# Minibinder design against CdiI immunity protein domain-containing protein

The target is CdiI immunity protein domain-containing protein.

Target sequence: MKNELKNKILQNRDDSIEDTFCYSLFEKGFFYSNLIELMLENVEKYIYLAKNDIDIKDFLIWICQCVDQCFISHHDIDDYYIIKNYSSEIESKWINDWKKKLQSLI

Starting binder, the first parent: MKTIELKLLIPGFNFLLKSAPTVEISERLGVDIAIKGDIISATYDDSVSEEDEKEILEILKKVKEKQDSFAVN

Here is the predicted structure of the unmutated complex.
């Protein structure tokens, strides 16, 4: 269970696994709220079991910076990346809720 | 066909390849630029000149610098 949970979280780094939050956002341009919420749930469960796993801490730092970059790229006239289901509500919830939760677990 | 590769500090994704300078070089020179895992690569025809190869390498380095910045606080 502990190793399965870590593996499920780190599937987000694998660009061959197409049903992750990261693949959907980074490759397809869709921010799926249900996928980030499932990922957060798994991270919270895993950190409860393994408080100081450096692989997960590094993942949390990385994903926060990458998602921030996706919003920067979306707003940049000199960047063709767009978030296809963008809304200001999604971005606000990222900044004020999901990102803060992820950062609190670093 | 020739391929040049650079190693990234951490795995990346192709959204970093969507910047206008990267897209311009890919279209103008017929270069396939991709990130797979921790490798950024460019694949192009053998007829591409040495000057154009330097330009391709410079764009790969810029993307690598951006990608690697996500590993550094």
């Amino acid at each position: 269970m502990k190793n399965e949970l870590k593996n499920k979280i780190l599937q987000n780094r694998d660009d061959s696994i197409e049903d992750t939050f990261c693949y959907s956002l980074f490759e397809k341009g869709f921010f799926y709220s249900n996928l980030i919420e499932l990922m957060l749930e798994n991270v919270e469960k895993y950190i409860y079991l393994a408080k100081n796993d450096i692989d997960i801490k590094d993942f949390l730092i990385w994903i926060c910076q990458c998602v921030d970059q996706c919003f920067i790229s979306h707003h940049d006239i000199d960047d063709y990346y767009i978030i296809k289901n963008y809304s200001s509500e999604i971005e606000s919830k990222w900044i004020n809720d999901w990102k803060k939760k992820l950062q609190s677990l670093i | 066909m020739k391929t040049i590769e650079l190693k990234l500090l951490i795995p990346g994704f192709n959204f970093l390849l969507k910047s206008a300078p990267t897209v311009e070089i890919s279209e103008r020179l017929g270069v396939d630029i991709a990130i797979k895992g921790d490798i950024i690569s460019a694949t192009y025809d053998d007829s591409v000149s040495e000057e154009d190869e330097k330009e391709i390498l410079e764009i790969l380095k810029k993307v690598k610098e951006k990608q690697d910045s996500f590993a550094v606080n």

All structures and outcomes described here are model predictions, and none comes from an experiment.

Candidate 1. N14Y+K66R changes binder N14 in helix 1, which hydrogen-bonds to target E27 through backbone and side chain, and binder K66 in helix 3, which hydrogen-bonds to target Q69. Predicted binding goes down sharply, and the parent stays. The model cannot place this binder reliably, so its contacts are unknown. Either larger side chain might disturb a close polar pairing, but their effects cannot be separated.

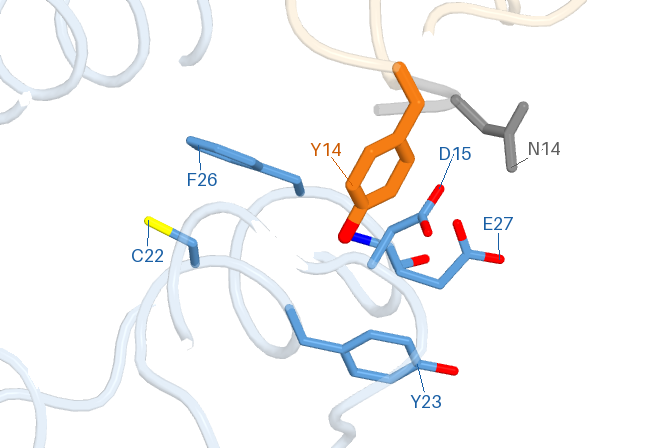
N14Y near target D15, C22, Y23, F26 and E27, with the old side chain gray, the new one orange and target residues blue. These views use one predicted model apiece and draw its polar contacts as dashes; the text counts only contacts that most of the models share.

Candidate 2. L9K puts a positive charge at a binder loop position that has no lasting contact with the target. Under this variant, the modelled interaction is essentially unaffected, and the parent is kept. The lysine finds no partner either, which probably explains the tolerance. Elsewhere, binder V72 settles against target I61 without evident benefit.

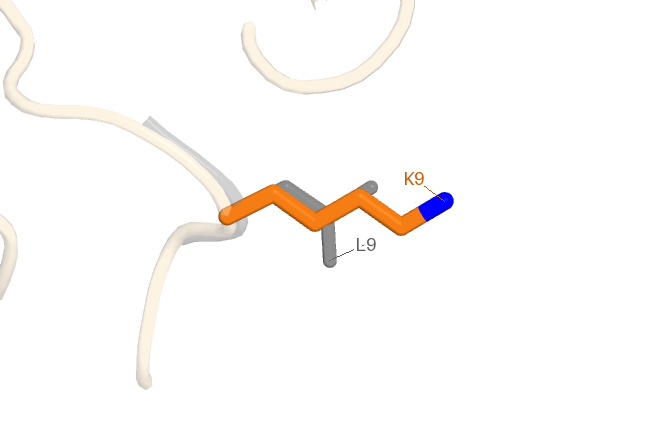
L9K, with no target residue near enough to show.

Candidate 3. I10A+V72S shrinks two binder loop residues: I10, which rests on target W62, and V72, which grazes target Q65. Following these mutations, the binder is expected to bind about as tightly as the parent, which stays. A10 only brushes target R13, and S72 has no regular partner. Hydrophobic bulk seems dispensable at these positions, although opposing effects could be cancelling.

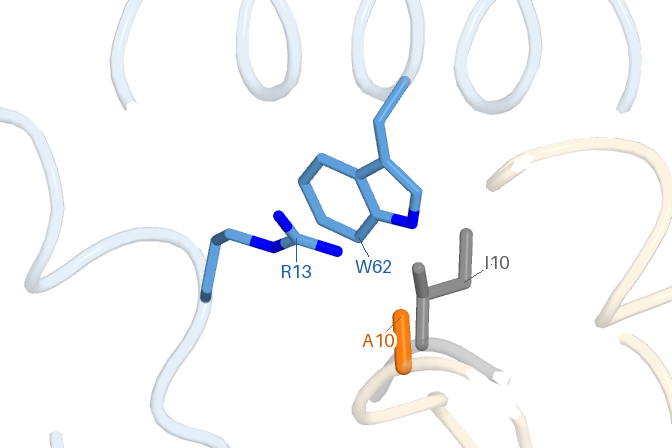
I10A beside target R13 and W62.

Candidate 4. N14H places an imidazole ring where the binder's asparagine lies against target E27 and hydrogen-bonds to it. Once N14H is in the sequence, predicted affinity is lower, so it is dropped. Histidine keeps the same kinds of contact with E27, but neighbouring binder F13 loses touch with target Y23. The ring may preserve the hydrogen bonds at the cost of shifting the adjacent loop.

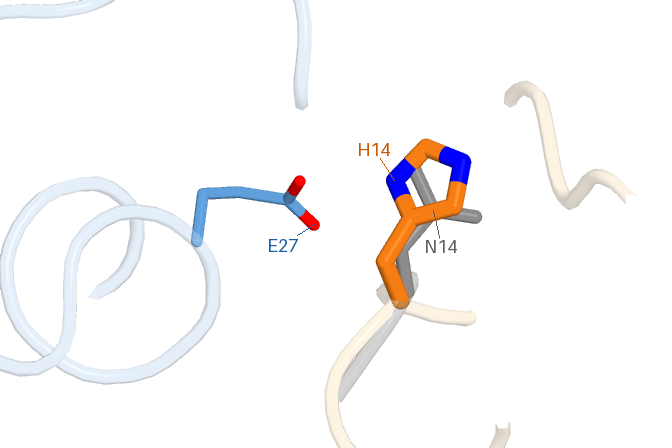
N14H beside target E27.

Candidate 5. F13M replaces the binder loop phenylalanine that sits among target R13, D15, Y23, F26, E27 and W62. The model output is impaired binding, and the parent stands. Methionine reaches only target F26, W62 and C66, and the backbone of binder G37 loses its hydrogen bond to target D15. A flexible chain apparently serves the hydrophobic part of this pocket but cannot span it as a flat ring does.

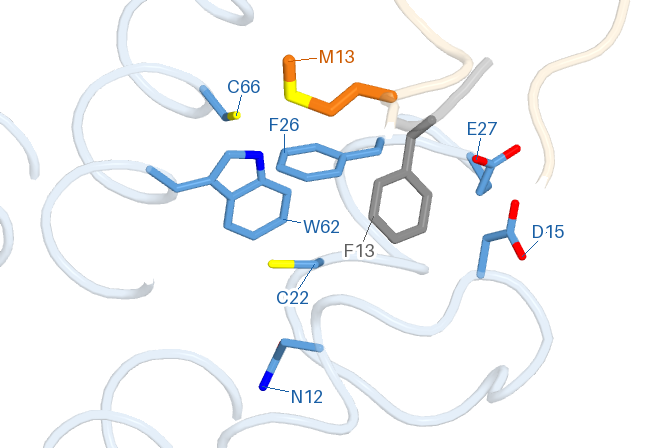
F13M among target N12, D15, C22, F26, E27, W62 and C66.

Candidate 6. F13I+F15G removes that same binder ring along with F15 in helix 1, which lies against target F26, Q69, C70 and Y81. Given this pair, the model expects greatly diminished binding, and neither mutation is kept. No trustworthy bound arrangement emerges. Losing both rings around target F26 plausibly strips the hydrophobic centre of the interface, and glycine may also loosen the helix.

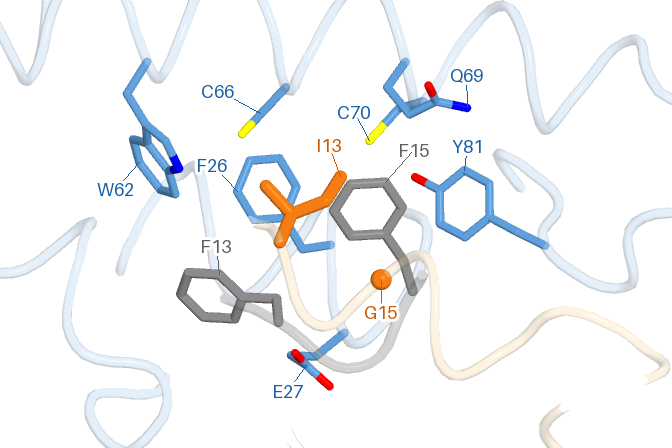
F13I+F15G with target F26, E27, W62, C66, Q69, C70 and Y81.

Candidate 7. L8A trims a binder loop leucine that makes no consistent target contact. Predicted binding goes up, and this candidate becomes the parent. A8 also stays clear of the target, but the backbone of binder P11 now hydrogen-bonds to target W62, and binder V72 meets target I61. Binder I10 eases off target W62, and binder F13 off target Y23. The benefit is probably indirect, with the smaller residue letting the loop settle differently.

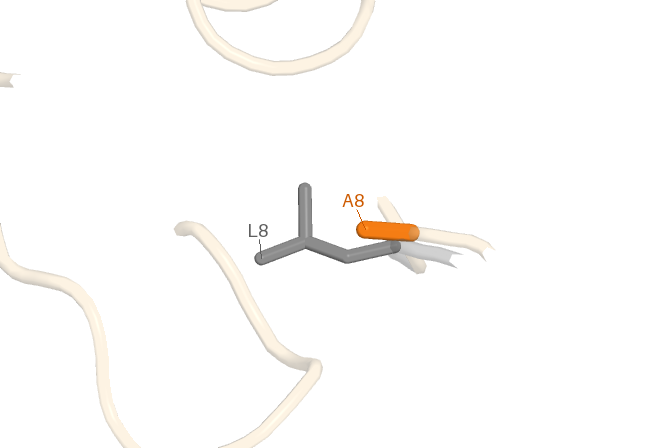
L8A, with no target residue within drawing range.

Candidate 8. F70S puts a small polar residue in binder helix 3, where phenylalanine covers target Q65, C66 and Q69. Under this variant, the computed interaction is strongly disfavoured, and the L8A parent remains. Serine only skims Q65 and C66. Binder K66 also loses its hydrogen bond to target Q69, and binder V72 leaves target I61, suggesting that the ring seats this whole end of the binder against the target helix.

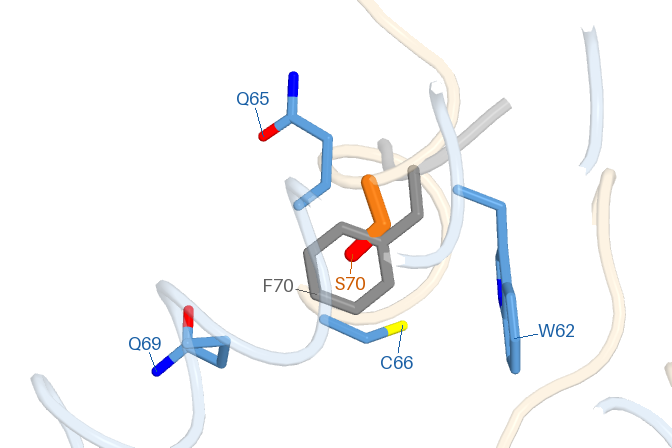
F70S facing target W62, Q65, C66 and Q69.

Candidate 9. F13W+F15I enlarges binder F13, now touching target R13, D15, F26, E27 and W62, and swaps out binder F15, which touches target F26, Q69, C70 and Y81. Following these mutations, the binder is predicted to bind far less tightly, and both are discarded. Its placement is too uncertain to read contacts from. Tryptophan may overfill the pocket, or β-branched isoleucine may fit poorly in helix 1, or both.

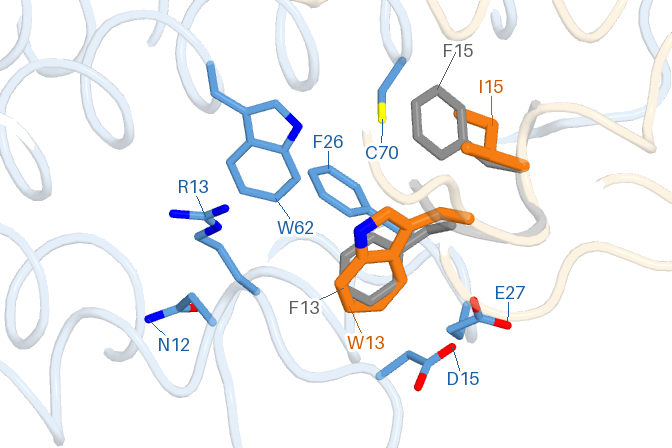
F13W+F15I with target N12, R13, D15, F26, E27, W62 and C70.

Candidate 10. I10N brings an amide into the binder loop, where the parent's isoleucine makes only glancing contact with target W62. Once I10N is in the sequence, modelled affinity is higher, and the parent becomes L8A+I10N. N10 lies against W62 and binder P11 gains contact with target R13, although the salt bridge from binder K36 to target D15 goes. A compact polar residue may suit this spot beside an arginine better than a branched hydrophobic one.

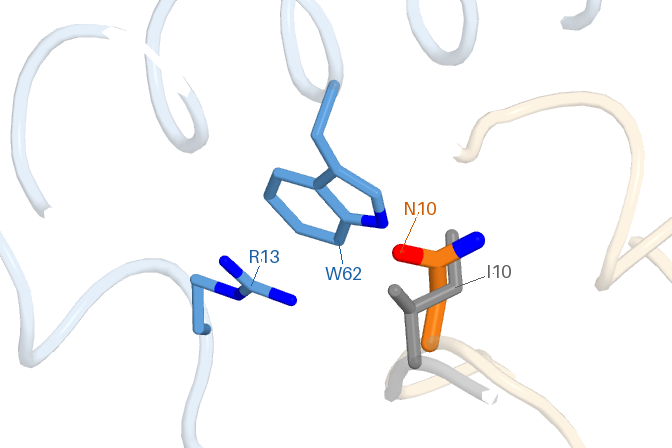
I10N beside target R13 and W62.

Candidate 11. F15L+F70Y alters two binder rings that flank target Q69: F15 also touches target F26, C70 and Y81, and F70 also touches target Q65 and C66. The model output is severely impaired binding, so the parent is unchanged. L15 retains only F26 and Y81, while Y70 keeps its neighbours and adds a hydrogen bond to Q69. Binder K36 regains its salt bridge with target D15, but binder F13 slips from target R13 and D14. The new polar contacts apparently cannot offset poorer packing, and either mutation could be responsible.

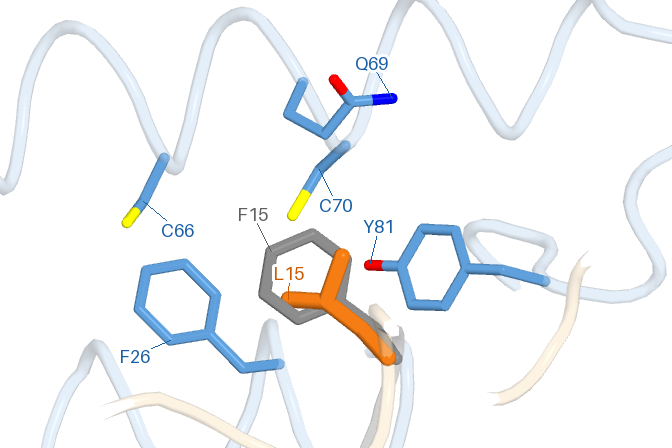
F15L among target F26, C66, Q69, C70 and Y81.

Candidate 12. I35L moves a side-chain branch in binder strand 2, at a residue in faint contact with target D15. Given I35L, the model expects diminished binding, and isoleucine stays. Leucine touches D15 just as lightly, so its own contacts do not explain the result. Binder P11 loses its backbone hydrogen bond to target W62, which hints at a shift passed through the binder's fold.

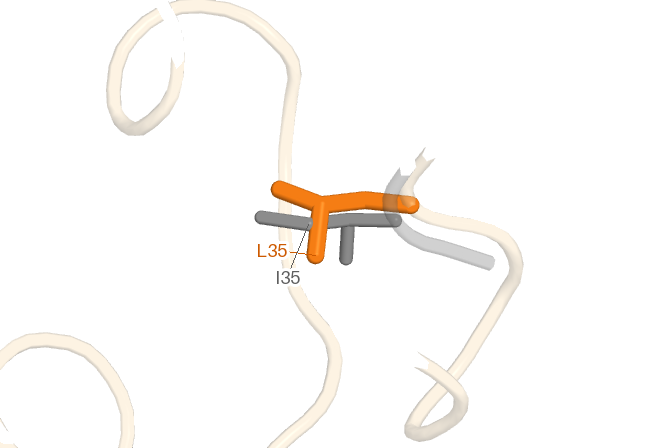
I35L, with no target residue close enough to appear.

Candidate 13. F13P puts proline in the binder loop, where the parent's ring contacts target R13, D14, D15, Y23, F26, E27 and W62. Predicted binding goes down steeply, and the parent is retained. Proline touches only target F26 and C66. Binder N10 leaves target W62, and the backbone hydrogen bonds from binder N14 to target E27 and from binder G37 to target D15 disappear. Proline likely both underfills the pocket and distorts the neighbouring backbone.

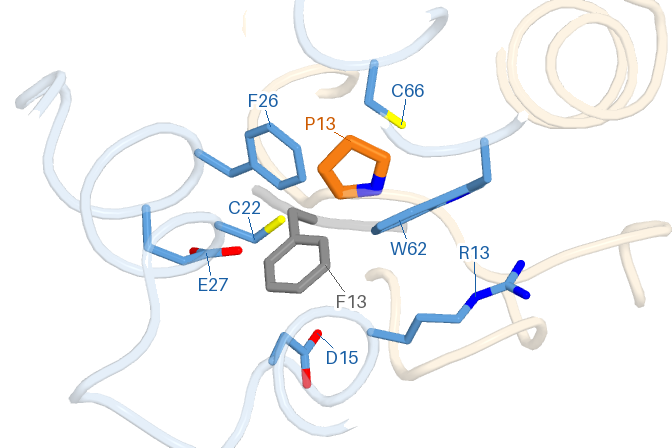
F13P among target R13, D15, C22, F26, E27, W62 and C66.

Candidate 14. N10I+F13Y restores isoleucine where binder N10 rests on target W62, and adds a hydroxyl to binder F13 in the pocket lined by target Y23, F26 and W62. Under this variant, the predicted interaction is disfavoured, and the pair is not adopted. Y13 hydrogen-bonds to the backbone of target N12 and contacts target D15, C22, Y23, F26 and W62. I10 only grazes target R13 and W62, and binder P11 loses its hold on both. Undoing the gain of candidate 10 could account for the decline, so the tyrosine's own effect is unclear.

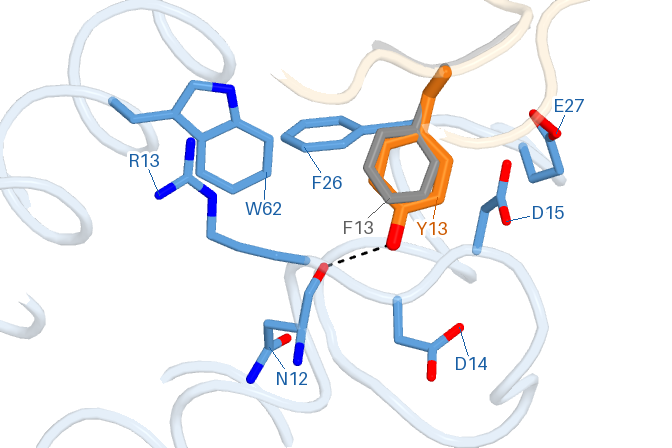
F13Y with target N12, R13, D14, D15, F26, E27 and W62.

Candidate 15. F13N substitutes a small amide for the binder ring that stretches from target R13, D14 and D15 across to target F26 and W62. Following F13N, the binder is expected to bind much less tightly, and the parent stays. Asparagine touches F26 and hydrogen-bonds to target E27 but gives up the rest of the pocket. A hydrogen bond seems a poor exchange for broad aromatic burial.

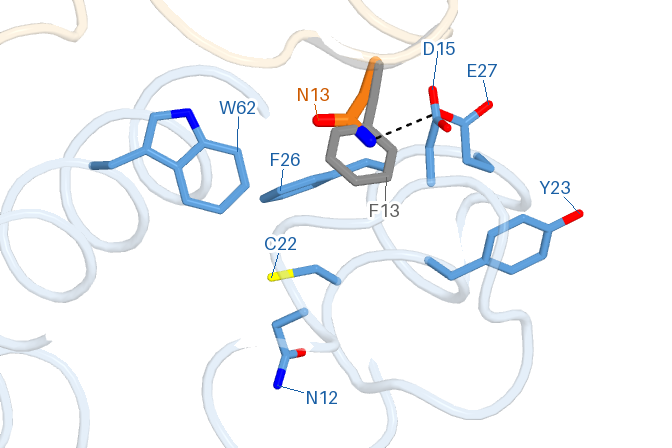
F13N among target N12, D15, C22, Y23, F26, E27 and W62.

Candidate 16. F70I keeps a hydrophobic residue where the binder's ring lies over target Q65, C66 and Q69. Once F70I is in the sequence, computed affinity is far lower, and it is set aside. Isoleucine reaches Q65 and C66 but not Q69. Binder K66 trades its hydrogen bond to Q69 for a salt bridge with target D79, binder K36 pairs with target D15, and binder N10 leaves target W62. Hydrophobicity alone appears insufficient without the ring's reach and flat shape.

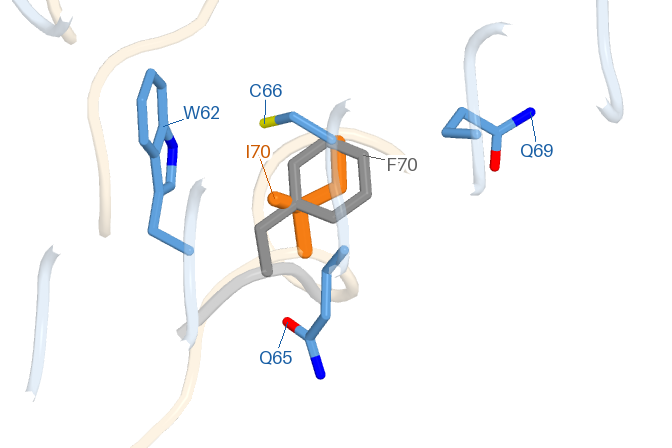
F70I facing target W62, Q65, C66 and Q69.

Candidate 17. F70Y, on its own this time, adds a hydroxyl to the binder ring that covers target Q65, C66 and Q69. The model output is heavily impaired binding, and phenylalanine stays. Tyrosine contacts Q65 and C66 but loses Q69, with no sign of the hydrogen bond seen in candidate 11. The hydroxyl may be hard to accommodate or costly to bury. This mutation could explain that earlier drop by itself, leaving the cost of F15L unknown.

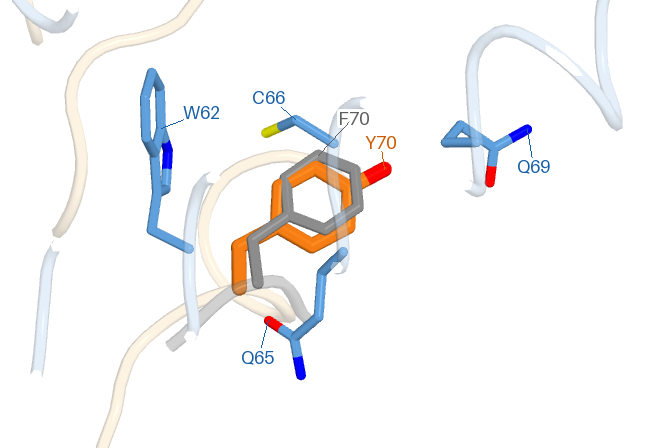
F70Y facing target W62, Q65, C66 and Q69.

Candidate 18. F13Y+Q67M changes binder F13, which contacts target R13, D14, D15, Y23, F26, E27 and W62, and binder Q67 in helix 3, which has no stable target partner. Given this pair, the model expects improved binding, and both mutations join the parent. Y13 hydrogen-bonds to the backbone of target N12 and gains target C22, releasing R13 and D14 but keeping the rest. Binder P11 now also leans on W62, while M67 stays off the target. Tyrosine may add a polar anchor without sacrificing aromatic packing, and methionine may support its helix, but neither is tested alone.

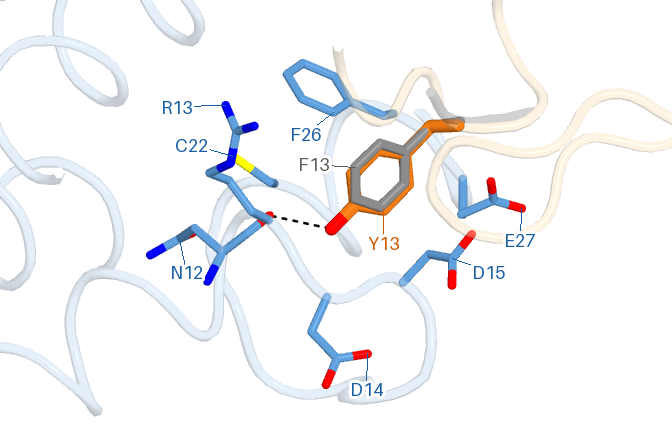
F13Y with target N12, R13, D14, D15, C22, F26 and E27.

Candidate 19. N10M+P11Q changes adjacent binder loop residues. In the parent, N10 hydrogen-bonds to target R13 and rests on target W62, while P11 touches both and hydrogen-bonds to W62 through its backbone. Predicted binding goes down a long way, and the parent stands. M10 still meets W62 and binder Q11 keeps the backbone bond, but neither engages R13, and binder K36 pairs with target D15 again. Losing the asparagine's hydrogen bond, the proline's rigidity or both may unsettle the loop.

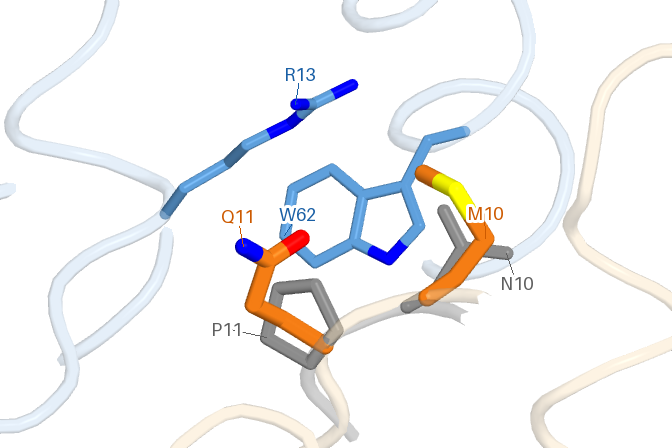
N10M+P11Q beside target R13 and W62.

The best design overall is candidate 18, which carries L8A+I10N+F13Y+Q67M. It is predicted to bind far better than the starting binder, and its interface is modelled with confidence.

Final sequence: MKTIELKALNPGYNFLLKSAPTVEISERLGVDIAIKGDIISATYDDSVSEEDEKEILEILKKVKEKMDSFAVN

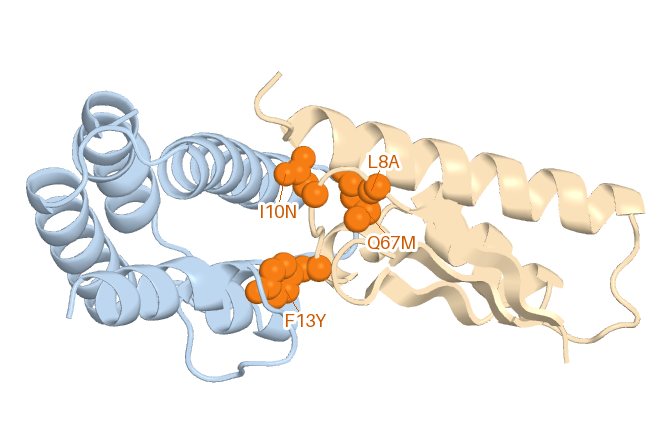
The whole final complex, with the target pale blue, the binder pale orange and side chains that differ from the start as orange spheres.

The predictions favour a binder that sets aromatic rings at positions 13, 15 and 70 against the target surface around F26, W62, C66 and Q69. Position 13 suits phenylalanine or, alongside N10 and M67, a tyrosine that reaches the backbone of target N12. Methionine, proline and asparagine all fare worse there. Position 70 is stricter, with serine, isoleucine and even tyrosine falling far short of phenylalanine. F15 is best kept, although it is only ever changed together with another residue.

Around these rings, the predictions favour alanine at binder position 8, asparagine at 10 and probably proline at 11, which together present the loop to target R13 and W62. They also prefer asparagine to histidine at binder position 14, facing target E27, and isoleucine to leucine at binder position 35. The best design retains the hydrogen bond from binder K66 to target Q69, plus backbone hydrogen bonds from binder K18, A20 and G37 to target Y80, D78 and D15, respectively. The main thing to avoid is trading well-fitted aromatic packing for an extra hydrogen bond or salt bridge, since each candidate that does so is predicted to bind less well.